# Nanobody variants against YdgT

The target is the transcription modulator YdgT from Serratia: MTDTFDYLMTFRKCSSLDSVEKVYDKLNYSIDNDIEISNMYRAADHRRAELVAGKLFDLGKVPKTLWAQVF

The starting nanobody, numbered sequentially along its chain: AVQLQASGGGFVQPGGSLRLSCAASGFGFRLFQMGWFRQAPGKEREFVSYINDDEDITYYADSVKGRFTISRDNSKNTVYLQMNSLRAEDTATYYCAKTRSQLFPGVEEAVDYWGQGTQVTVSS

Structure prediction before any mutation:
């Protein structure tokens, strides 16, 4: 089973939000397992936060203040 | 195929209340980040509200804050929007949506799946 860390390593190959979304679109189309797709969604969001903040975070360590910055 | 079915719209007088429902199907129970958007005739679709998969994070557009409440029942794969103190400017077609990111919950381009709209009309 592919976990959130495995998907994060995939998304960490992306250096821009645009490339994250292209990888997300491909994986969202191909994954048909509920647990794996949730793991992928969480990894994609983690990498989006890293790119916005300009730094890496360990899983579970993204500062809460980074979320929902588009309100 | 993911399907989102919005319902509960109708005609209501100003100051009244309505409760919208959005039932999800297609993927099991993993429609985790859900939002409501609305579109009045001749206007762009706008963000209304968002709830994450754990129900511990909710957001509201300033125009509805304090009047609308988003909630979910994961056992029924359903998201709700309780709309109180309705005003004429709340008249719109309301759409539920599954979004890809809690970082950009109000961005239409981040929506993966749209529901069919349900009409809300607030008029005296």
């Amino acid at each position: 089973m592919t976990d959130t860390f495995d998907y994060l390593m995939t998304f960490r190959k992306c250096s821009s939000l645009d490339s994250v979304e292209k990888v997300y679109d491909k994986l969202n189309y191909s994954i048909d397992n509920d647990i794996e797709i949730s793991n992928m969604y969480r990894a994609a969001d983690h990498r989006r936060a890293e790119l916005v903040a300009g730094k890496l975070f360990d899983l579970g360590k993204v500062p809460k203040t980074l979320w929902a910055q588009v309100f | 195929a993911v399907q989102l079915q919005a319902s509960g719209g109708g005609f209501v007088q100003p100051g009244g209340s309505l409760r919208l429902s959005c039932a999800a199907s297609g993927f099991g129970f993993r429609l985790f980040q859900m939002g409501w958007f609305r579109q009045a005739p001749g206007k762009e679709r706008e963000f209304v509200s968002y709830i994450n998969d754990d129900e511990d994070i909710t957001y509201y557009a300033d125009s509805v804050k304090g009047r609308f409440t988003i909630s979910r029942d994961n056992s029924k794969n359903t998201v709700y929007l309780q709309m109180n103190s309705l005003r004429a400017e709340d008249t719109a077609t309301y759409y539920c949506a599954k979004t890809r990111s809690q970082l950009f919950p109000g961005v239409e381009e981040a929506v993966d799946y749209w529901g069919q709209g349900t009409q809300v009309t607030v008029s005296s």

All structures and outcomes here are computed predictions, untested by experiment.

## 1. Arg100Thr

Problem: Binder Arg100, in CDR3, forms salt bridges with target Glu21 and Asp25 but sits near the like-charged Arg48. Should we worry that Arg100Thr might wreck binding?

Solution: No, predicted binding is about the same. Threonine hydrogen-bonds to target Tyr24 and touches Tyr41, which, with less repulsion, may offset the lost bridges. The start remains the parent sequence, our running best.

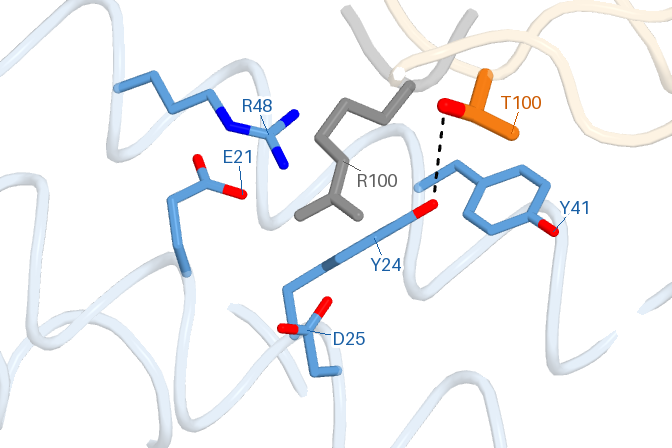
Arg100Thr near target Glu21, Tyr24, Asp25, Tyr41 and Arg48, with the old side chain gray, the new orange and target residues blue. The close-ups each come from a single predicted structure, whose polar contacts are dashed; the text goes by what most predictions agree on, which may be fewer bonds.

## 2. Ser101Arg, Leu103Tyr, Phe104Trp

Problem: In CDR3, Ser101 hydrogen-bonds to target Asp45, Leu103 rests against target Arg48 and Trp67, and Phe104 grazes the surface. Do Ser101Arg, Leu103Tyr and Phe104Trp together weaken or strengthen the grip?

Solution: They weaken the predicted grip, and the parent sequence stays. No reliable pose emerges; the larger side chains may crowd the interface, but none can be blamed individually.

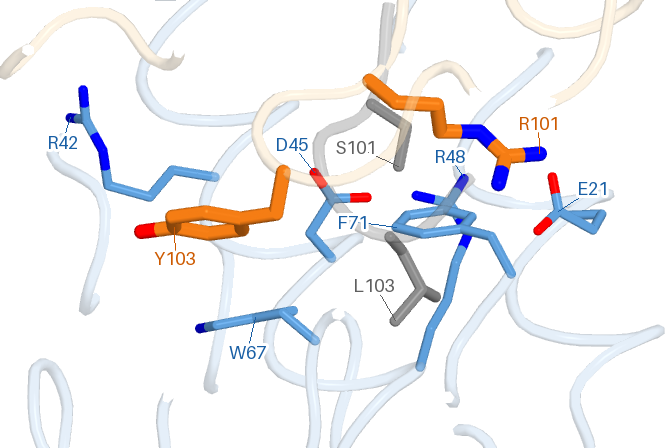
Leu103Tyr and Ser101Arg near target Asp45, Arg48 and Trp67, with the old binder overlaid on the new pose.

## 3. Leu103Glu

Problem: Binder Leu103 lies against target Arg48 and Trp67. How does Leu103Glu affect the bound state?

Solution: The modelled bound state is greatly destabilised, so leucine stays. The pose is uncertain, but burying a charge beside tryptophan probably costs more than a nearby arginine repays.

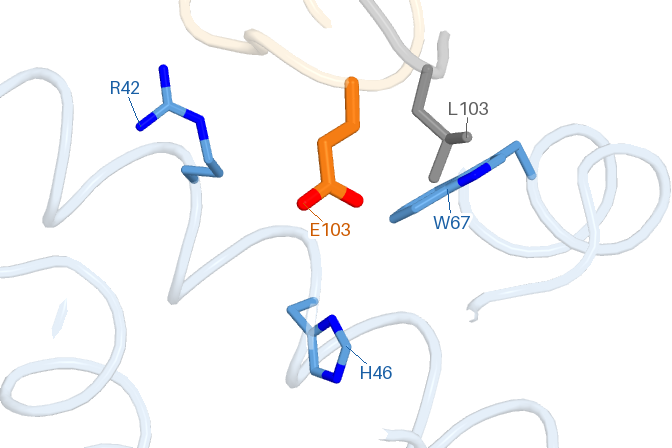
Leu103Glu near target Arg42, His46 and Trp67, with the old binder overlaid on the new pose.

## 4. Gly28Thr

Problem: Gly28, in CDR1, only brushes target Asp34. What happens to affinity with Gly28Thr?

Solution: Predicted affinity rises sharply, and this variant becomes the parent sequence. Threonine nestles against target Asp34, hydrogen-bonding through both backbone and side chain, while binder Leu31 gains contacts with target Ile35 and Tyr41. Replacing flexible glycine may also steady the loop.

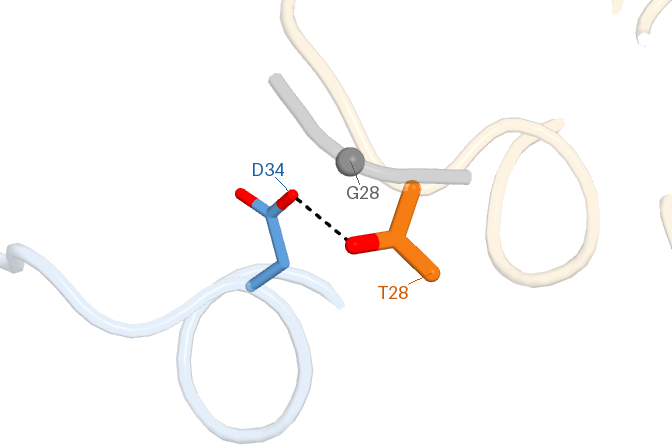
Gly28Thr beside target Asp34.

## 5. Phe32His

Problem: Phe32, in CDR1, covers target Asp34, Ile37, Ser38 and Tyr41. Is Phe32His cause for concern?

Solution: Yes, binding is predicted to worsen greatly, and phenylalanine stays. No dependable pose results. Histidine is smaller and more polar, so it probably covers this helical patch poorly.

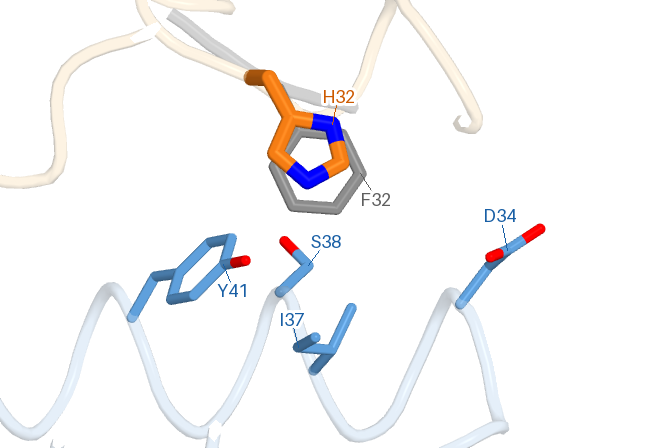
Phe32His beside target Asp34, Ile37, Ser38 and Tyr41.

## 6. Glu55Gly

Problem: Glu55, in CDR2, has no lasting target contact. Does Glu55Gly loosen or tighten the grip?

Solution: It tightens the predicted grip and joins the parent sequence. Glycine makes no lasting contact either, so the contacts leave this gain unexplained.

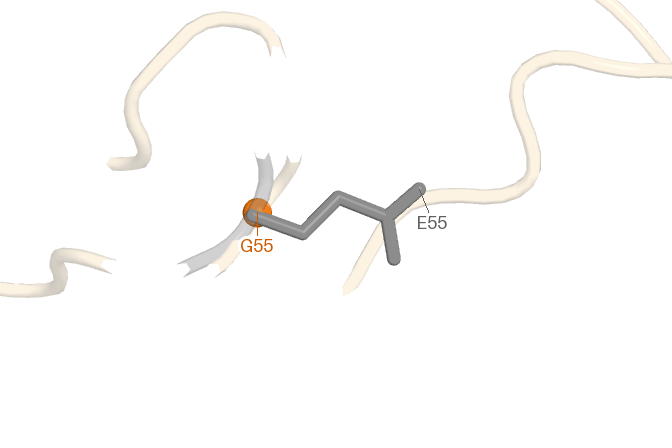
Glu55Gly, with no target residue close enough to draw.

## 7. Gly106Arg

Problem: Gly106, in CDR3, shares a backbone hydrogen bond with target Val70. What does Gly106Arg do to the bound state?

Solution: Its computed stability is essentially unaltered, and the parent sequence stands. Arginine bonds to the backbone of target Val70 and leans on Val70 and Phe71, but binder Phe47 and Tyr59 lose touch with that ring, suggesting an even trade.

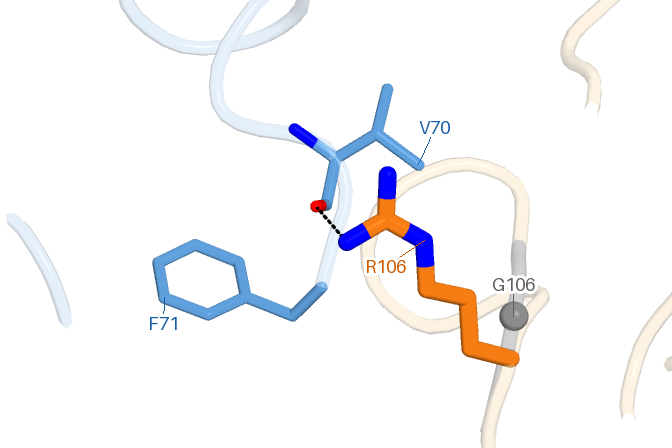
Gly106Arg beside target Val70 and Phe71.

## 8. Glu109Ser

Problem: Glu109, in CDR3, makes no persistent target contact. How does affinity respond to Glu109Ser?

Solution: Predicted affinity holds steady, and the replacement is set aside. Serine also stays clear of the target, which probably explains the indifference.

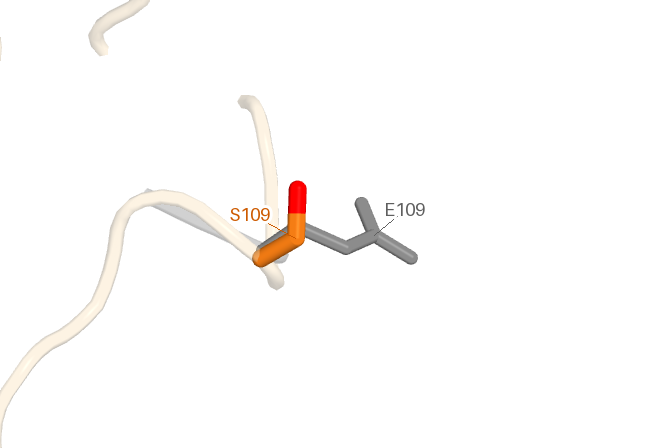
Glu109Ser, with no target residue within drawing range.

## 9. Ser101Arg, Leu103Ile, Phe104Leu

Problem: Binder Ser101 bonds to target Asp45, while binder Leu103 and Phe104 cover a patch including target Leu17, Arg48, Ala49 and Trp67. Should we fear Ser101Arg, Leu103Ile and Phe104Leu together?

Solution: Yes, predicted binding is far worse, and the variant is dropped. The pose shifts, with the new arginine forming a salt bridge to target Asp45 but approaching positive Arg48. Positions 103 and 104 lose target Ala49 and Leu17 respectively. Repulsion and altered packing could both contribute.

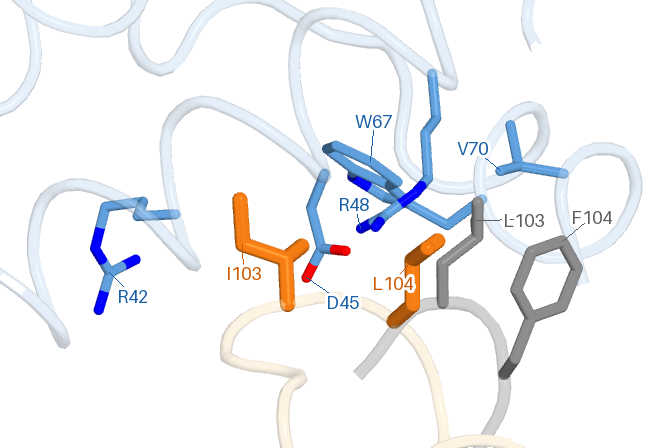
Leu103Ile and Phe104Leu near target Asp45, Arg48 and Trp67, with the old binder overlaid on the new pose.

## 10. Gly106Arg, Glu109Ser, Ala110Ser

Problem: Binder Gly106 bonds to the backbone of target Val70; binder Glu109 and Ala110 lack steady contacts. Do Gly106Arg, Glu109Ser and Ala110Ser together weaken or strengthen the grip?

Solution: They strengthen the predicted grip, and all enter the parent sequence. Arg106 engages target Val70 and Phe71 much as in variant 7, and neither serine holds the target. The first two replacements are neutral separately, so Ala110Ser or the combination may matter; the contacts cannot say which.

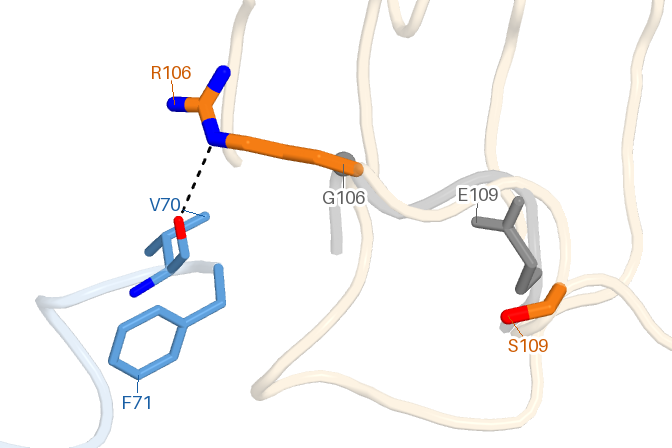
Gly106Arg and Glu109Ser with target Val70 and Phe71.

## 11. Ser101Asp

Problem: Binder Ser101 hydrogen-bonds to target Asp45. How would you characterise the effect of Ser101Asp on the bound state?

Solution: The modelled complex is severely destabilised, so serine stays. There is no trustworthy pose, but swapping a hydroxyl for a carboxylate probably sets negative charges against each other.

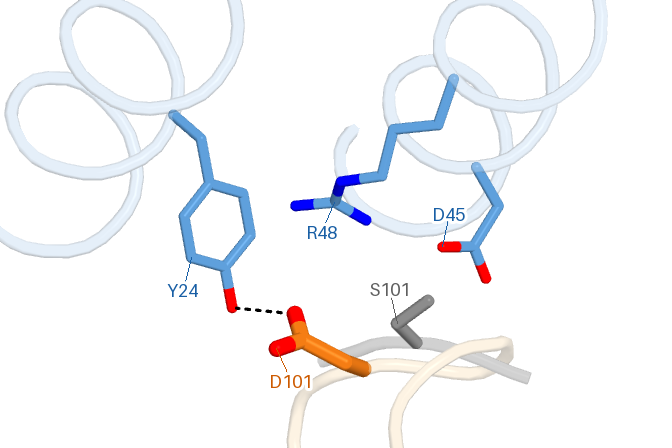
Ser101Asp near target Tyr24, Asp45 and Arg48.

## 12. Ser101Phe

Problem: With binder Ser101 still bonded to target Asp45, what does Ser101Phe do to affinity?

Solution: Predicted affinity falls steeply, and serine again stays. No clear pose forms. The ring cannot supply the hydrogen bond and is probably too bulky, consistent with the variants carrying arginine here.

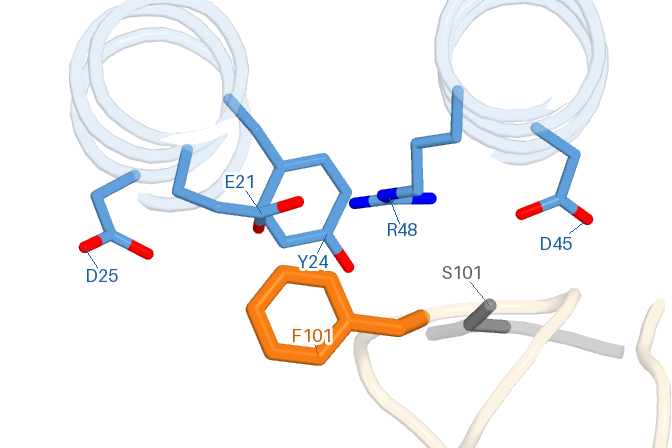
Ser101Phe near target Glu21, Tyr24, Asp25, Asp45 and Arg48.

## 13. Pro105Lys

Problem: Pro105, in CDR3, rests on target Val70. Might Pro105Lys spoil binding?

Solution: Yes, binding is expected to suffer badly, so proline is kept. The binder has no convincing placement. Flexible, charged lysine plausibly sacrifices both a nonpolar contact and proline's restraint on the loop.

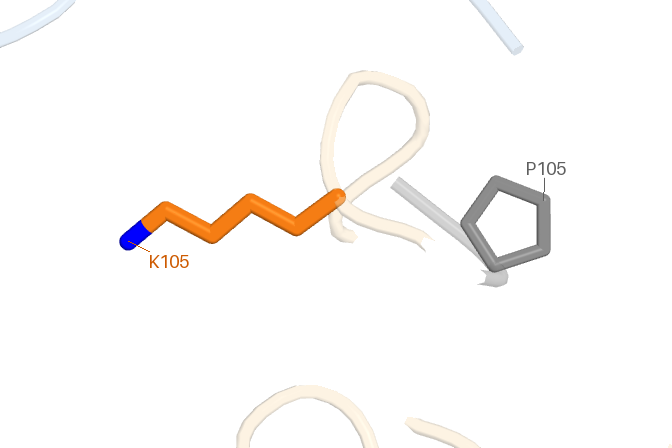
Pro105Lys, with the old binder overlaid on the new pose and no target residue near enough to draw.

## 14. Phe104Ile

Problem: Binder Phe104 sits among target Leu17, Arg48, Val52 and Phe71. Does Phe104Ile strengthen or weaken the grip?

Solution: It greatly weakens the predicted grip and is discarded. Isoleucine retains target Arg48 but trades the others for Asp45, Trp67 and Val70. Hydrophobicity alone seems insufficient without the ring's reach and shape.

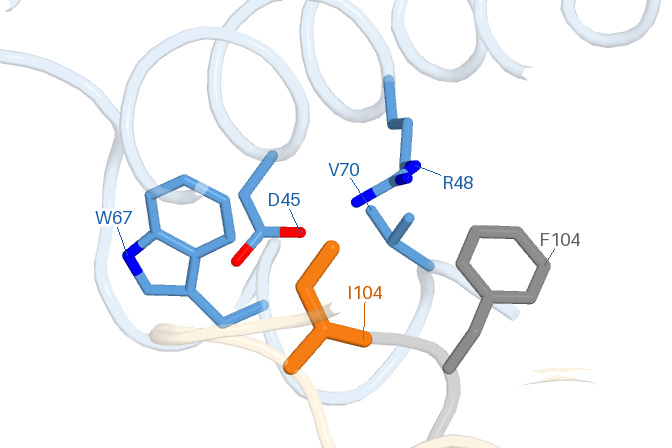
Phe104Ile near target Asp45, Arg48, Trp67 and Val70, with the old binder overlaid on the new pose.

## 15. Gln33Pro

Problem: Gln33, in CDR1, touches target Tyr41. How does the bound state fare with Gln33Pro?

Solution: It is predicted to be destabilised, so glutamine remains. Proline still touches target Tyr41, and the contacts do not explain the decline. Backbone strain is one possibility.

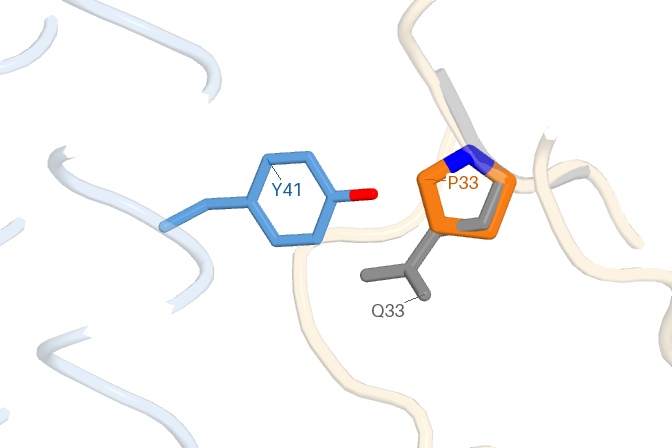
Gln33Pro beside target Tyr41.

## 16. Leu31Ser, Phe104Pro, Arg106Ser

Problem: Binder Leu31 meets target Asp34 and Ile35, Phe104 reaches target Leu17 and Val52, and Arg106 holds target Val70 and Phe71. Where does affinity go with Leu31Ser, Phe104Pro and Arg106Ser?

Solution: Computed affinity drops sharply, leaving the parent sequence unchanged. The pose is unresolved. Smaller side chains probably strip packing from both loops, though their separate shares are unknown.

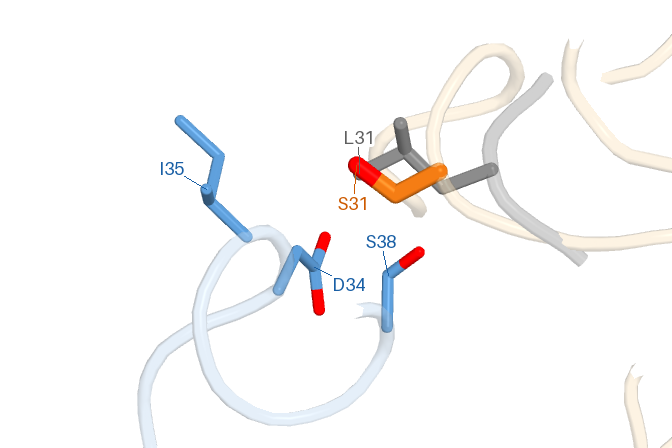
Leu31Ser near target Asp34, Ile35 and Ser38.

## 17. Phe32Leu, Asp53Leu, Arg106Gly

Problem: Binder Phe32 contacts target Asp34, Ile37 and Tyr41; Asp53, in CDR2, pairs with target Arg42; and Arg106 meets target Val70 and Phe71. Should Phe32Leu, Asp53Leu and Arg106Gly worry us?

Solution: Yes, predicted binding is much poorer, and none is kept. Positions 32 and 106 disengage, while Leu53 touches target Arg42 without a salt bridge. Any of these losses may contribute.

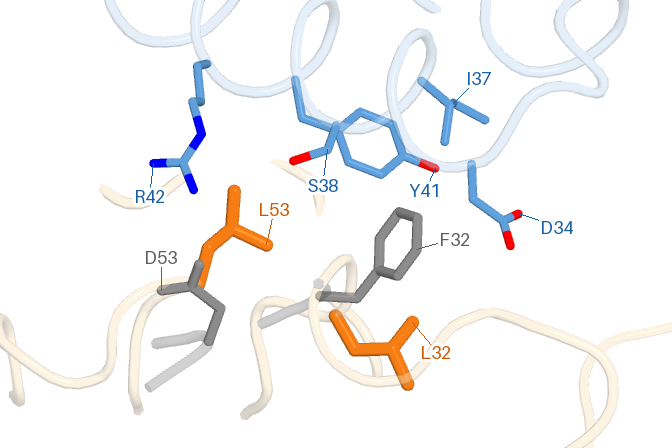
Phe32Leu and Asp53Leu near target Asp34, Ile37, Tyr41 and Arg42.

## 18. Leu31Ala

Problem: Binder Leu31 lies against target Asp34 and Ile35, its backbone bonding to Tyr41. Does Leu31Ala tighten or loosen the grip?

Solution: The modelled grip is far looser, so leucine stays. Alanine merely skims target Ile35 and Ser38, and some CDR3 contacts disappear too. Leucine's bulk may help seat the whole binder.

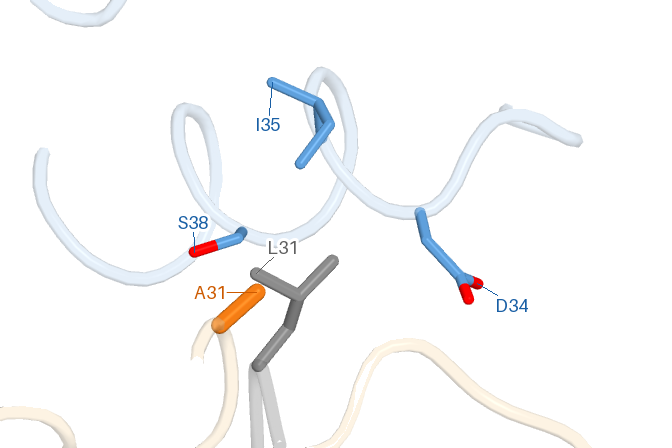
Leu31Ala near target Asp34, Ile35 and Ser38.

## 19. Phe32Leu, Asp53Leu, Arg100Lys

Problem: Binder Phe32 covers target Ile37 and Tyr41, Asp53 pairs with target Arg42, and Arg100 bridges to target Glu21 and Asp25. How do Phe32Leu, Asp53Leu and Arg100Lys affect the bound state?

Solution: The predicted complex is strongly destabilised, and the parent sequence stands. No credible pose appears. Lysine preserves the charge, so suspicion falls on the replacements shared with variant 17, although neither is isolated.

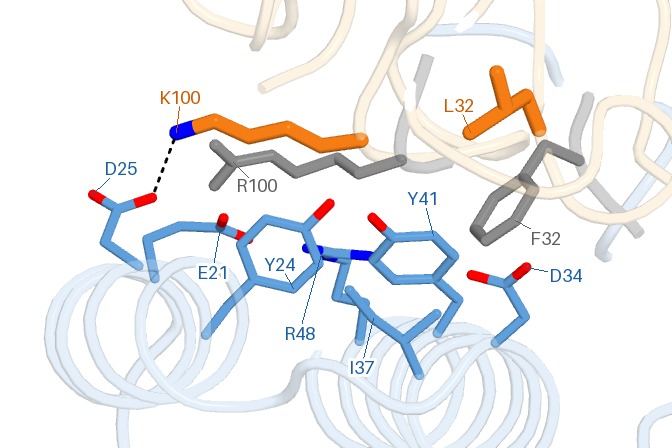
Arg100Lys and Phe32Leu near target Glu21, Asp25, Ile37 and Tyr41.

## What this target wants

The best design is variant 10, which carries Gly28Thr, Glu55Gly, Gly106Arg, Glu109Ser and Ala110Ser and is predicted to bind far better than the start.

Its sequence: AVQLQASGGGFVQPGGSLRLSCAASGFTFRLFQMGWFRQAPGKEREFVSYINDDGDITYYADSVKGRFTISRDNSKNTVYLQMNSLRAEDTATYYCAKTRSQLFPRVESSVDYWGQGTQVTVSS

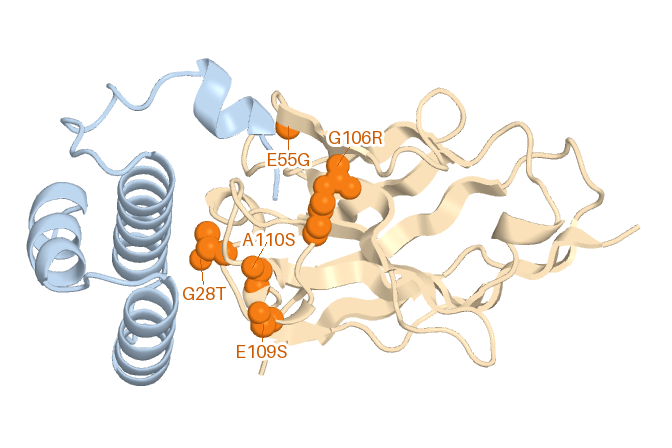
The final complex, with the target pale blue, the binder pale orange and side chains that differ from the start as orange spheres.

In CDR1, the predictions favor threonine at 28 to hydrogen-bond with target Asp34, followed by bulky, nonpolar Leu31 and Phe32 against the target helix bearing Ile35, Ile37 and Tyr41. In CDR3, they favor a small hydrogen-bond donor at 101 facing target Asp45. Hydrophobic Leu103, aromatic Phe104 and rigid Pro105 then cover the target's Leu17, Arg48, Val52, Trp67 and C-terminal tail.

The evidence elsewhere is less direct. Binder Asp53 complements target Arg42 but is never replaced alone, and position 100 tolerates threonine despite losing its salt bridges. Gly55 is favored without steady contact, and Arg106 brings a gain only alongside Ser109 and Ser110.

The predictions argue against an acid at binder position 101 or 103, bulk at 101, histidine at 32, proline at 33, lysine at 105, and smaller side chains at 31 or 104.